User: The target is bacterial pyruvate ferredoxin oxidoreductase.

Target sequence: MYENKVVNIIVGGIGGTGTIMCSNIIAYSAFLAGYDVRKSEIHGMSQRGGSVSSDVRFGKVVFSPMVPDGEGDFLLLLHPDELENNLYRLRESGVVIGPELLLGDEKDLSLLNEPKFAPVNQKNFNICLLGALSRYLDIPYKCWQESIFTNLPPKVHDLNKGVFEIGMELVKL

Starting minibinder: MTFAEELFEYLKDKYEVEIKPKNDKYAIIYIYDPDFLDDDDGGDYFQYYVRKEDKDEMKKLLS

The two are predicted to dock like this:
């Protein structure tokens, strides 16, 4: 019996951190590359910045939109505080793509606004992390570029210029 | 009838569904999770990206 490989991606953040936009970018990029794509979106009920997660699954054939617990291949982490809420969903060999790629052990996202990170900053580091994630995925660069252009509002296109590519350089495969 | 309208007619009595055609080649099916329909803001939902040529396979998957 032969089964196709399905890539399971969890995007974890809090309200307002671009979780849905990032998952939309991943999903459309994979779709443009010819994959089956499913998503789910789960919103937290907390009045104090509820957790937001979105699952993206893609492959040659994909059935369910939800990543089974412990079967996540990648966690795209958009807020450091959301690691513990999502880690149980990641397989043991799974990869976390998160702010540590830029900040190391530091947890304060406002540090991204320092000049040494330019043009990356607190507003666009999510696109930078998508660049890093892309290095692990069999999705052509042109599909990412079209998806980003389509999913980002035109007024932030300049803010994100070159940022995806910086993220790609953070990962050495 | 467009393929998106055909999918909606097929699915509307089975699910709480919305279908957003994106162009003449694909659409996104939104199926709202009944366990979370009573939640306030940001109800939970599932999305299926469907190509026009995969319409019948999608109907079978969601039947």
């Amino acid at each position: 019996m032969y089964e196709n490989k399905v890539v399971n991606i969890i995007v974890g953040g809090i309200g307002g951190t671009g979780t849905i936009m990032c998952s939309n970018i991943i999903a459309y990029s994979a779709f443009l590359a010819g994959y089956d794509v499913r998503k789910s979106e789960i919103h937290g009920m907390s009045q104090r910045g509820g957790s937001v997660s979105s699952d993206v699954r893609f492959g040659k054939v994909v059935f369910s939109p939800m990543v089974p617990d412990g079967e996540g291949d990648f966690l795209l982490l958009l807020h450091p505080d959301e690691l513990e809420n999502n880690l149980y969903r990641l397989r043991e060999s799974g990869v976390v793509i998160g702010p540590e790629l830029l900040l190391g052990d530091e947890k304060d996202l406002s540090l991204l606004n320092e000049p040494k990170f330019a043009p990356v900053n607190q507003k666009n580091f999510n696109i930078c992390l998508l660049g890093a994630l892309s290095r692990y995925l069999d999705i052509p660069y042109k599909c990412w570029q079209e998806s980003i252009f389509t999913n980002l509002p035109p007024k932030v296109h300049d803010l994100n210029k070159g940022v995806f590519e910086i993220g790609m350089e953070l990962v050495k495969l | 009838m467009t393929f998106a309208e055909e999918l909606f007619e097929y699915l509307k009595d089975k699910y709480e569904v919305e279908i957003k055609p994106k162009n003449d080649k694909y659409a996104i099916i939104y199926i709202y999770d009944p366990d979370f329909l009573d939640d306030d803001d940001g109800g939970d939902y599932f999305q299926y990206y469907v190509r026009k040529e995969d319409k019948d396979e999608m109907k079978k998957l969601l039947s």

Model: All structures and binding outcomes here are predictions, with no measurements behind them.

User: The first candidate is Y49H. On binder strand 3, Tyr49 lies against target Ala27, Tyr28, Phe31 and Val37, and pairs backbones with Val37. Gain, loss or no change?

Model: A large predicted loss, so the starting design stays. The variant has no reliable placement on the target. Histidine may be too small and polar for this hydrophobic patch.

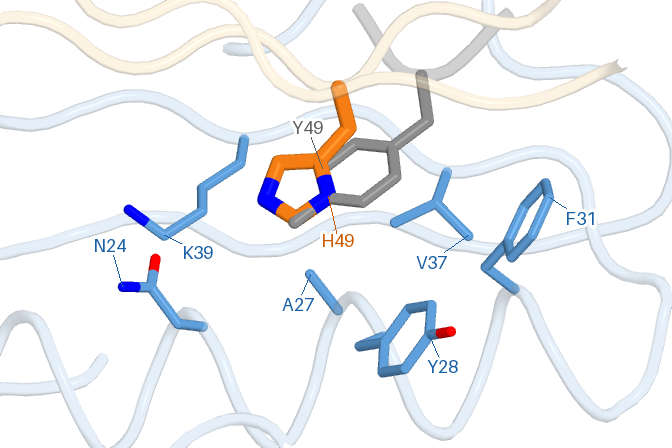
Y49H, with the old side chain gray, the new one orange, and target residues including Tyr28, Phe31 and Val37 blue. Each close-up shows one of several predicted models, with close polar atoms joined by dashes; some don't hold up in repeat predictions, and the text doesn't count them.

User: Gln47, on the same strand, rests against target Lys39, pairs with its backbone and hydrogen-bonds to target Glu41. Is Q47E predicted to bind more strongly?

Model: Yes, much more strongly in the model, making it the best design so far. Glu47 keeps the contacts with Lys39 and adds a salt bridge to it, which probably outweighs the lost bond to Glu41.

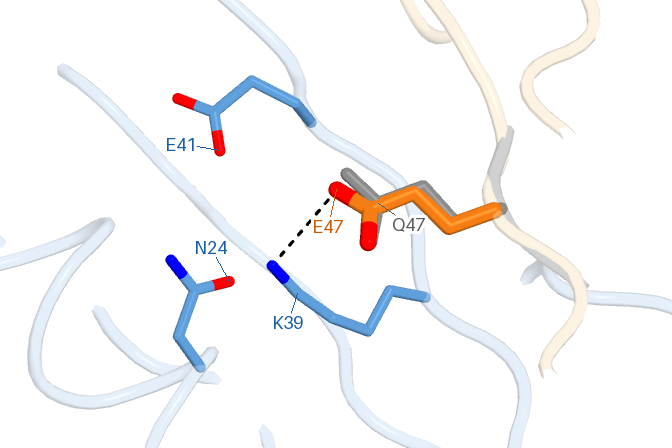
Q47E beside target Asn24, Lys39 and Glu41.

User: With Q47E carried forward, what verdict would you give G43S? This binder loop glycine only grazes target Glu41.

Model: Unfavourable; predicted binding drops sharply. Ser43 brushes target His43, and binder Glu47 now sits near the like-charged target Glu41. That repulsion may contribute, or the loop may need glycine's flexibility.

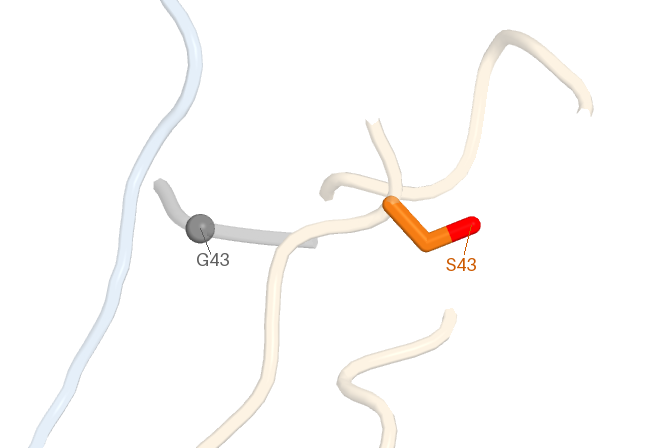
G43S, with the old binder overlaid on the new pose.

User: Phe46 on binder strand 3 nestles against target Ser40, Pro65 and Met66. Is binding preserved, improved or reduced following F46L?

Model: Greatly reduced, by prediction. Leu46 touches the same residues, so the contacts alone don't explain it. A flat ring may cover this surface better than a branched chain.

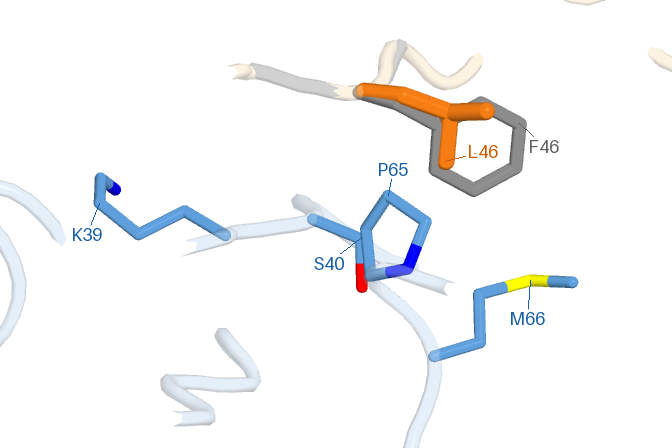
F46L beside target Ser40, Pro65 and Met66.

User: Leu61 on binder helix 2 leans on target Phe63. What's L61V likely to do to binding?

Model: It is expected to diminish it greatly. Val61 still meets Phe63, and binder Asp54 is no longer near the like-charged target Asp36, so the contacts offer no clear cause. Perhaps the shorter valine fits less snugly.

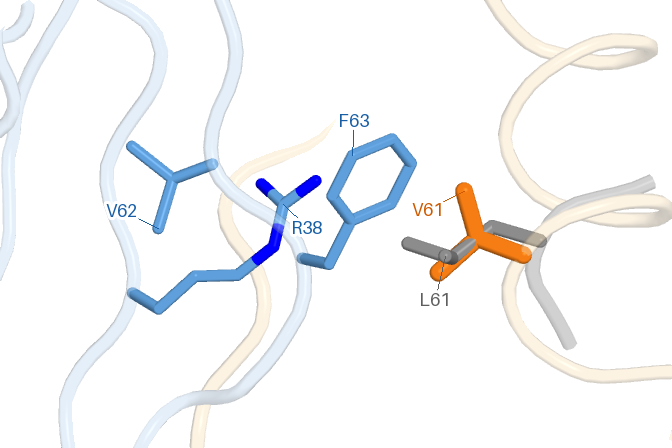
L61V beside target Arg38, Val62 and Phe63.

User: E47S replaces the binder glutamate that forms a salt bridge with target Lys39. Gain, loss or no change?

Model: A large computed loss. Ser47 retains the backbone pairing and packing but lacks the salt bridge, the likely cause. Elsewhere, binder Lys22 replaces Tyr26 against target Tyr28, and binder Tyr49 reaches target Lys39.

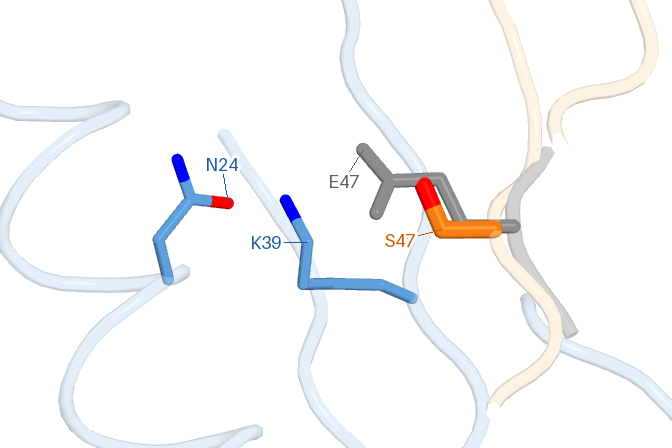
E47S beside target Asn24 and Lys39.

User: Arg51 on binder strand 3 hydrogen-bonds to the backbone of target Phe31 and Tyr35, and lies against Phe31 and Gly34. Is R51K predicted to bind more strongly?

Model: No, the prediction is far weaker binding. Lys51 keeps only the packing against Phe31, and binder Glu47 ends up near target Glu41. Positive charge seems insufficient without the hydrogen bonds from arginine's guanidinium group.

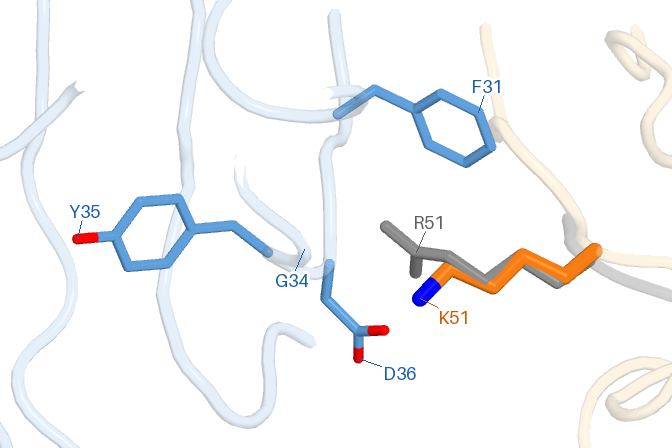
R51K beside target Phe31, Gly34 and Tyr35.

User: Tyr48 on binder strand 3 sits against target Arg38 and Pro65. What verdict would you give Y48W?

Model: Unfavourable; modelled binding falls steeply. No dependable complex emerges, possibly because tryptophan is too bulky for the space by those residues.

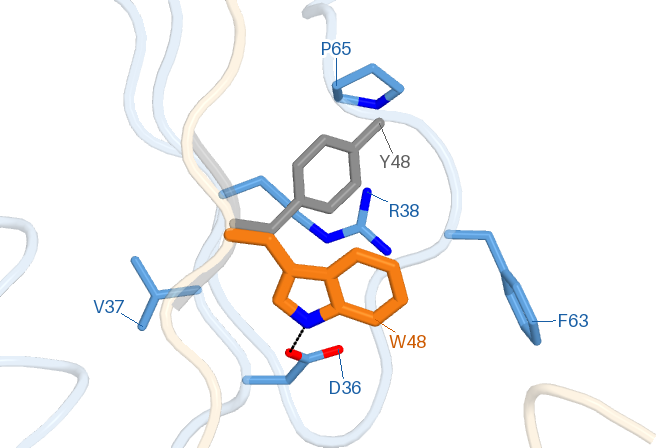
Y48W beside target Arg38, Phe63 and Pro65.

User: L61W swaps the binder leucine that touches target Phe63. Is binding preserved, improved or reduced?

Model: Much reduced in the prediction, and the binder's position becomes uncertain. With valine also losing, the site seems to prefer leucine's intermediate size.

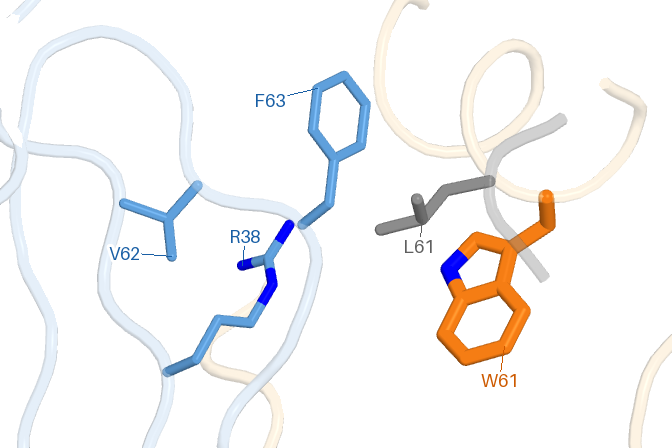
L61W beside target Arg38, Val62 and Phe63.

User: Binder Tyr49 covers target Ala27, Tyr28, Phe31 and Val37. What's Y49E likely to do?

Model: Severely diminish predicted binding. There is no trustworthy structure to inspect, but burying a charge in place of an aromatic ring is probably costly.

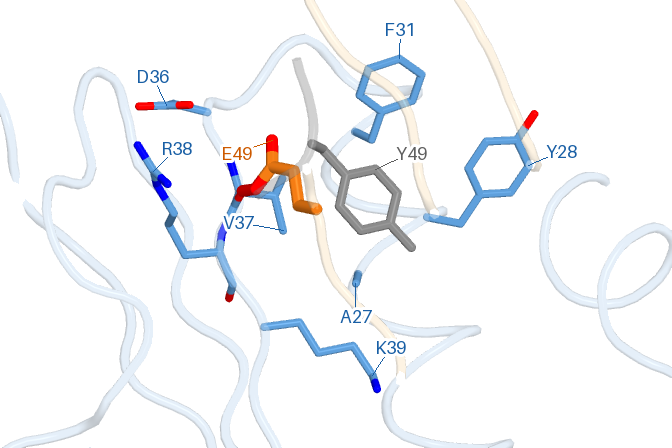
Y49E beside target Ala27, Tyr28, Phe31 and Val37.

User: Met58 on binder helix 2 makes only glancing contact with target Arg38. Gain, loss or no change from M58E?

Model: A large predicted loss, with no convincing binding arrangement despite the opposite charge nearby. So slight a contact doesn't explain this; methionine may instead support the binder's own fold.

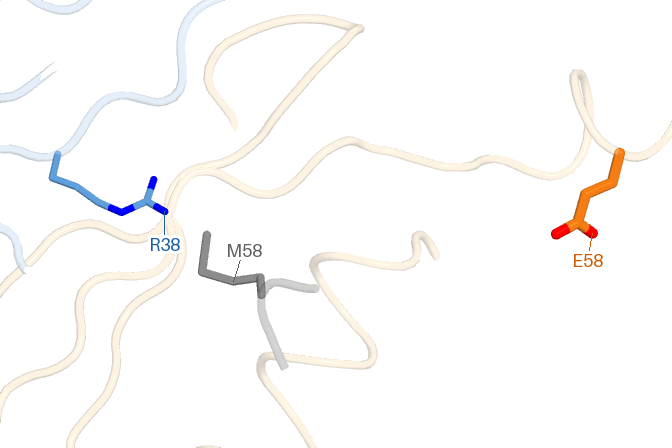
M58E overlaid on the earlier design's pose, beside target Arg38.

User: Y49I puts isoleucine where the binder's tyrosine meets the patch around target Tyr28 and Phe31. Is it predicted to bind more strongly?

Model: No, far more weakly in the model, and its contacts can't be assigned reliably. Hydrophobicity alone apparently cannot replace tyrosine's shape and reach.

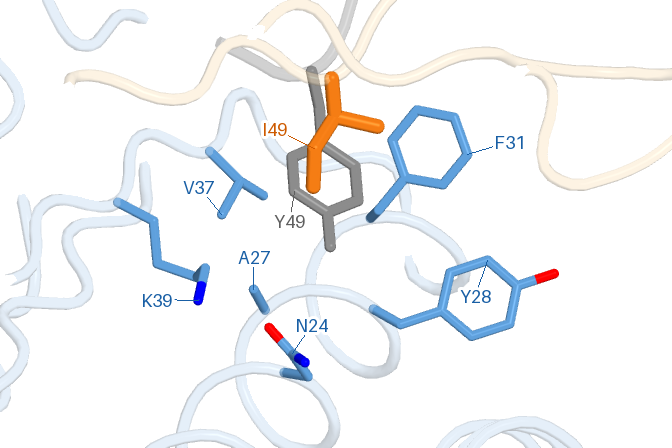
Y49I beside target Ala27, Tyr28, Phe31 and Val37.

User: R51E reverses the charge of the binder arginine that bonds to the backbone of target Phe31 and Tyr35. What's your verdict?

Model: Unfavourable; computed binding falls a long way, with no well-defined complex. Glutamate cannot donate those hydrogen bonds, and target Asp36 may repel it.

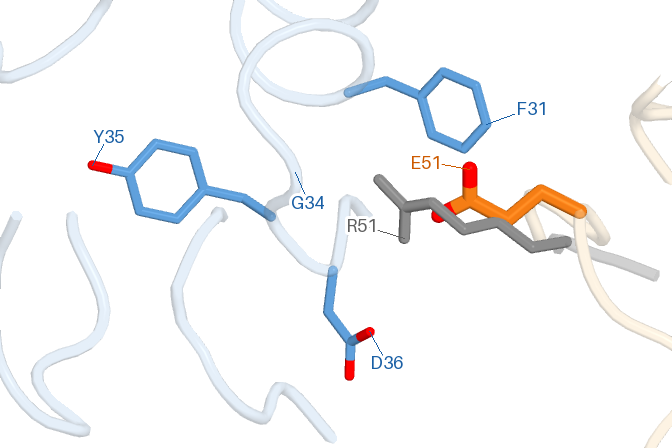
R51E overlaid on the earlier design's pose, beside target Phe31, Tyr35 and Asp36.

User: Tyr26 on binder strand 2 rests on target Tyr28 and Phe31. Is binding preserved, improved or reduced following Y26F?

Model: Improved, according to the prediction, so Y26F/Q47E becomes the best design so far. Phe26 touches the same residues, leaving the cause unclear. Removing the hydroxyl may make the ring easier to bury against these aromatic neighbours.

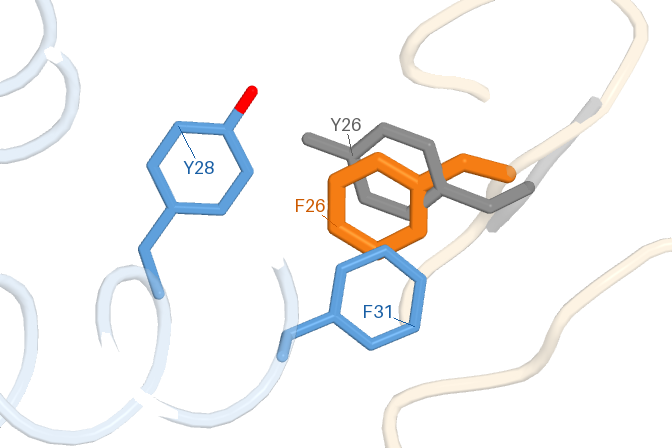
Y26F beside target Tyr28 and Phe31.

User: The next candidate adds R51Q to Y26F/Q47E, where binder Arg51 still bonds to the target backbone at Phe31 and Tyr35. What's it likely to do?

Model: Diminish predicted binding greatly. The binder finds no assured placement. Glutamine can donate hydrogen bonds, but probably lacks the reach and geometry of arginine.

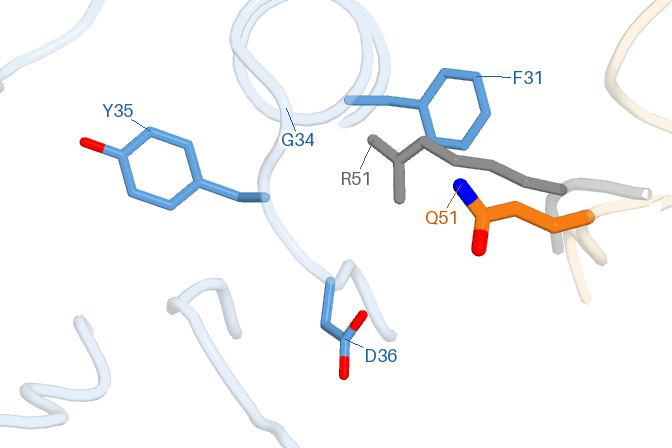
R51Q overlaid on the earlier design's pose, beside target Phe31, Gly34 and Tyr35.

User: Glu57 on binder helix 2 has no consistent contact with the target. Gain, loss or no change from E57K?

Model: Essentially no predicted change, so the swap isn't kept. Lys57 forms a salt bridge with target Asp36, but the cost of shedding water and ordering a flexible side chain may cancel the benefit.

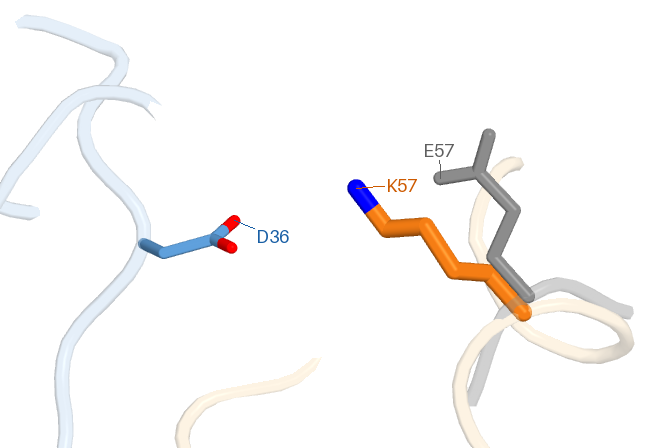
E57K beside target Asp36.

User: Y49W enlarges the binder ring lying on target Ala27, Tyr28, Phe31 and Val37. Is it predicted to bind more strongly?

Model: No, it is expected to bind much more weakly. Trp49 keeps the old contacts, touches target Lys39 and adds a backbone hydrogen bond to target Arg38, none of which accounts for the loss. The larger ring may strain a fit suited to tyrosine.

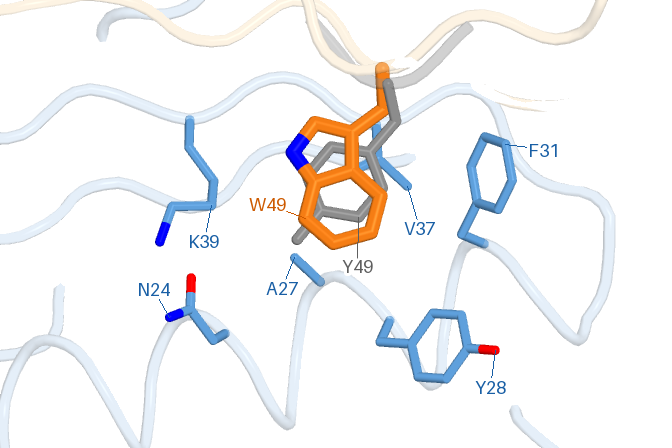
Y49W beside target Tyr28, Phe31, Val37 and Lys39.

User: Binder Arg51 lies along target Phe31 and Gly34 while bonding to the nearby backbone. What verdict would you give R51Y?

Model: Unfavourable; predicted binding goes down heavily, and the bound arrangement is uncertain. A tyrosine ring probably cannot reproduce arginine's hydrogen bonds.

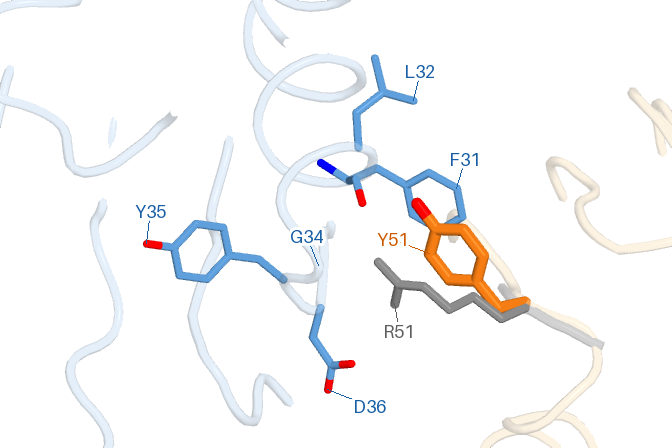
R51Y overlaid on the earlier design's pose, beside target Phe31, Gly34 and Tyr35.

User: Which design is best overall?

Model: Y26F/Q47E, which is predicted to bind far better than the start and has a confidently modelled interface.

Final sequence: MTFAEELFEYLKDKYEVEIKPKNDKFAIIYIYDPDFLDDDDGGDYFEYYVRKEDKDEMKKLLS

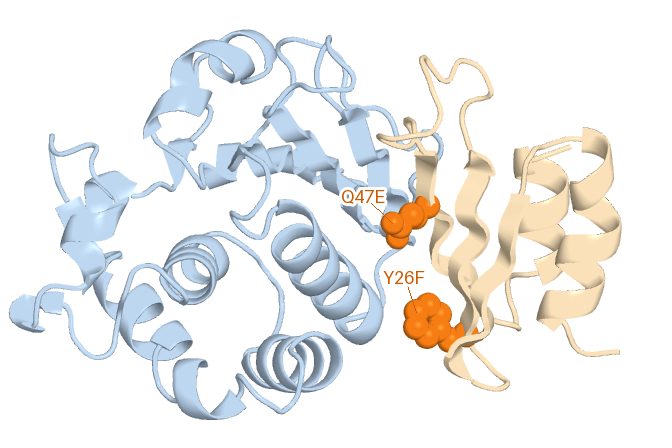
The final complex, with the target pale blue, the binder pale orange, and the Y26F/Q47E side chains as orange spheres.

User: What does this target want from a binder?

Model: The predictions favour a strand that pairs with the target's own, joining binder Tyr45, Glu47 and Tyr49 to the backbones of target Glu41, Lys39 and Val37. Just before it, binder Asp44 contacts target Ile42 and His43. Binder position 47 does best with glutamate facing target Lys39, and position 51 with arginine bonding to the target backbone at Phe31 and Tyr35.

They also favour closely fitted hydrophobic side chains: binder Tyr49 and Phe26 over target Tyr28 and Phe31, binder Phe46 against target Pro65 and Met66, binder Tyr48 by target Arg38 and Pro65, and binder Leu61 on target Phe63.

They argue against shrinking or enlarging the binder's Tyr49 or Leu61, shrinking Phe46, enlarging Tyr48, or replacing Arg51, even with lysine. Binder Gly43 and Met58 are worth keeping despite their slight contacts. Extra contacts alone need not improve predicted binding, as E57K and Y49W show.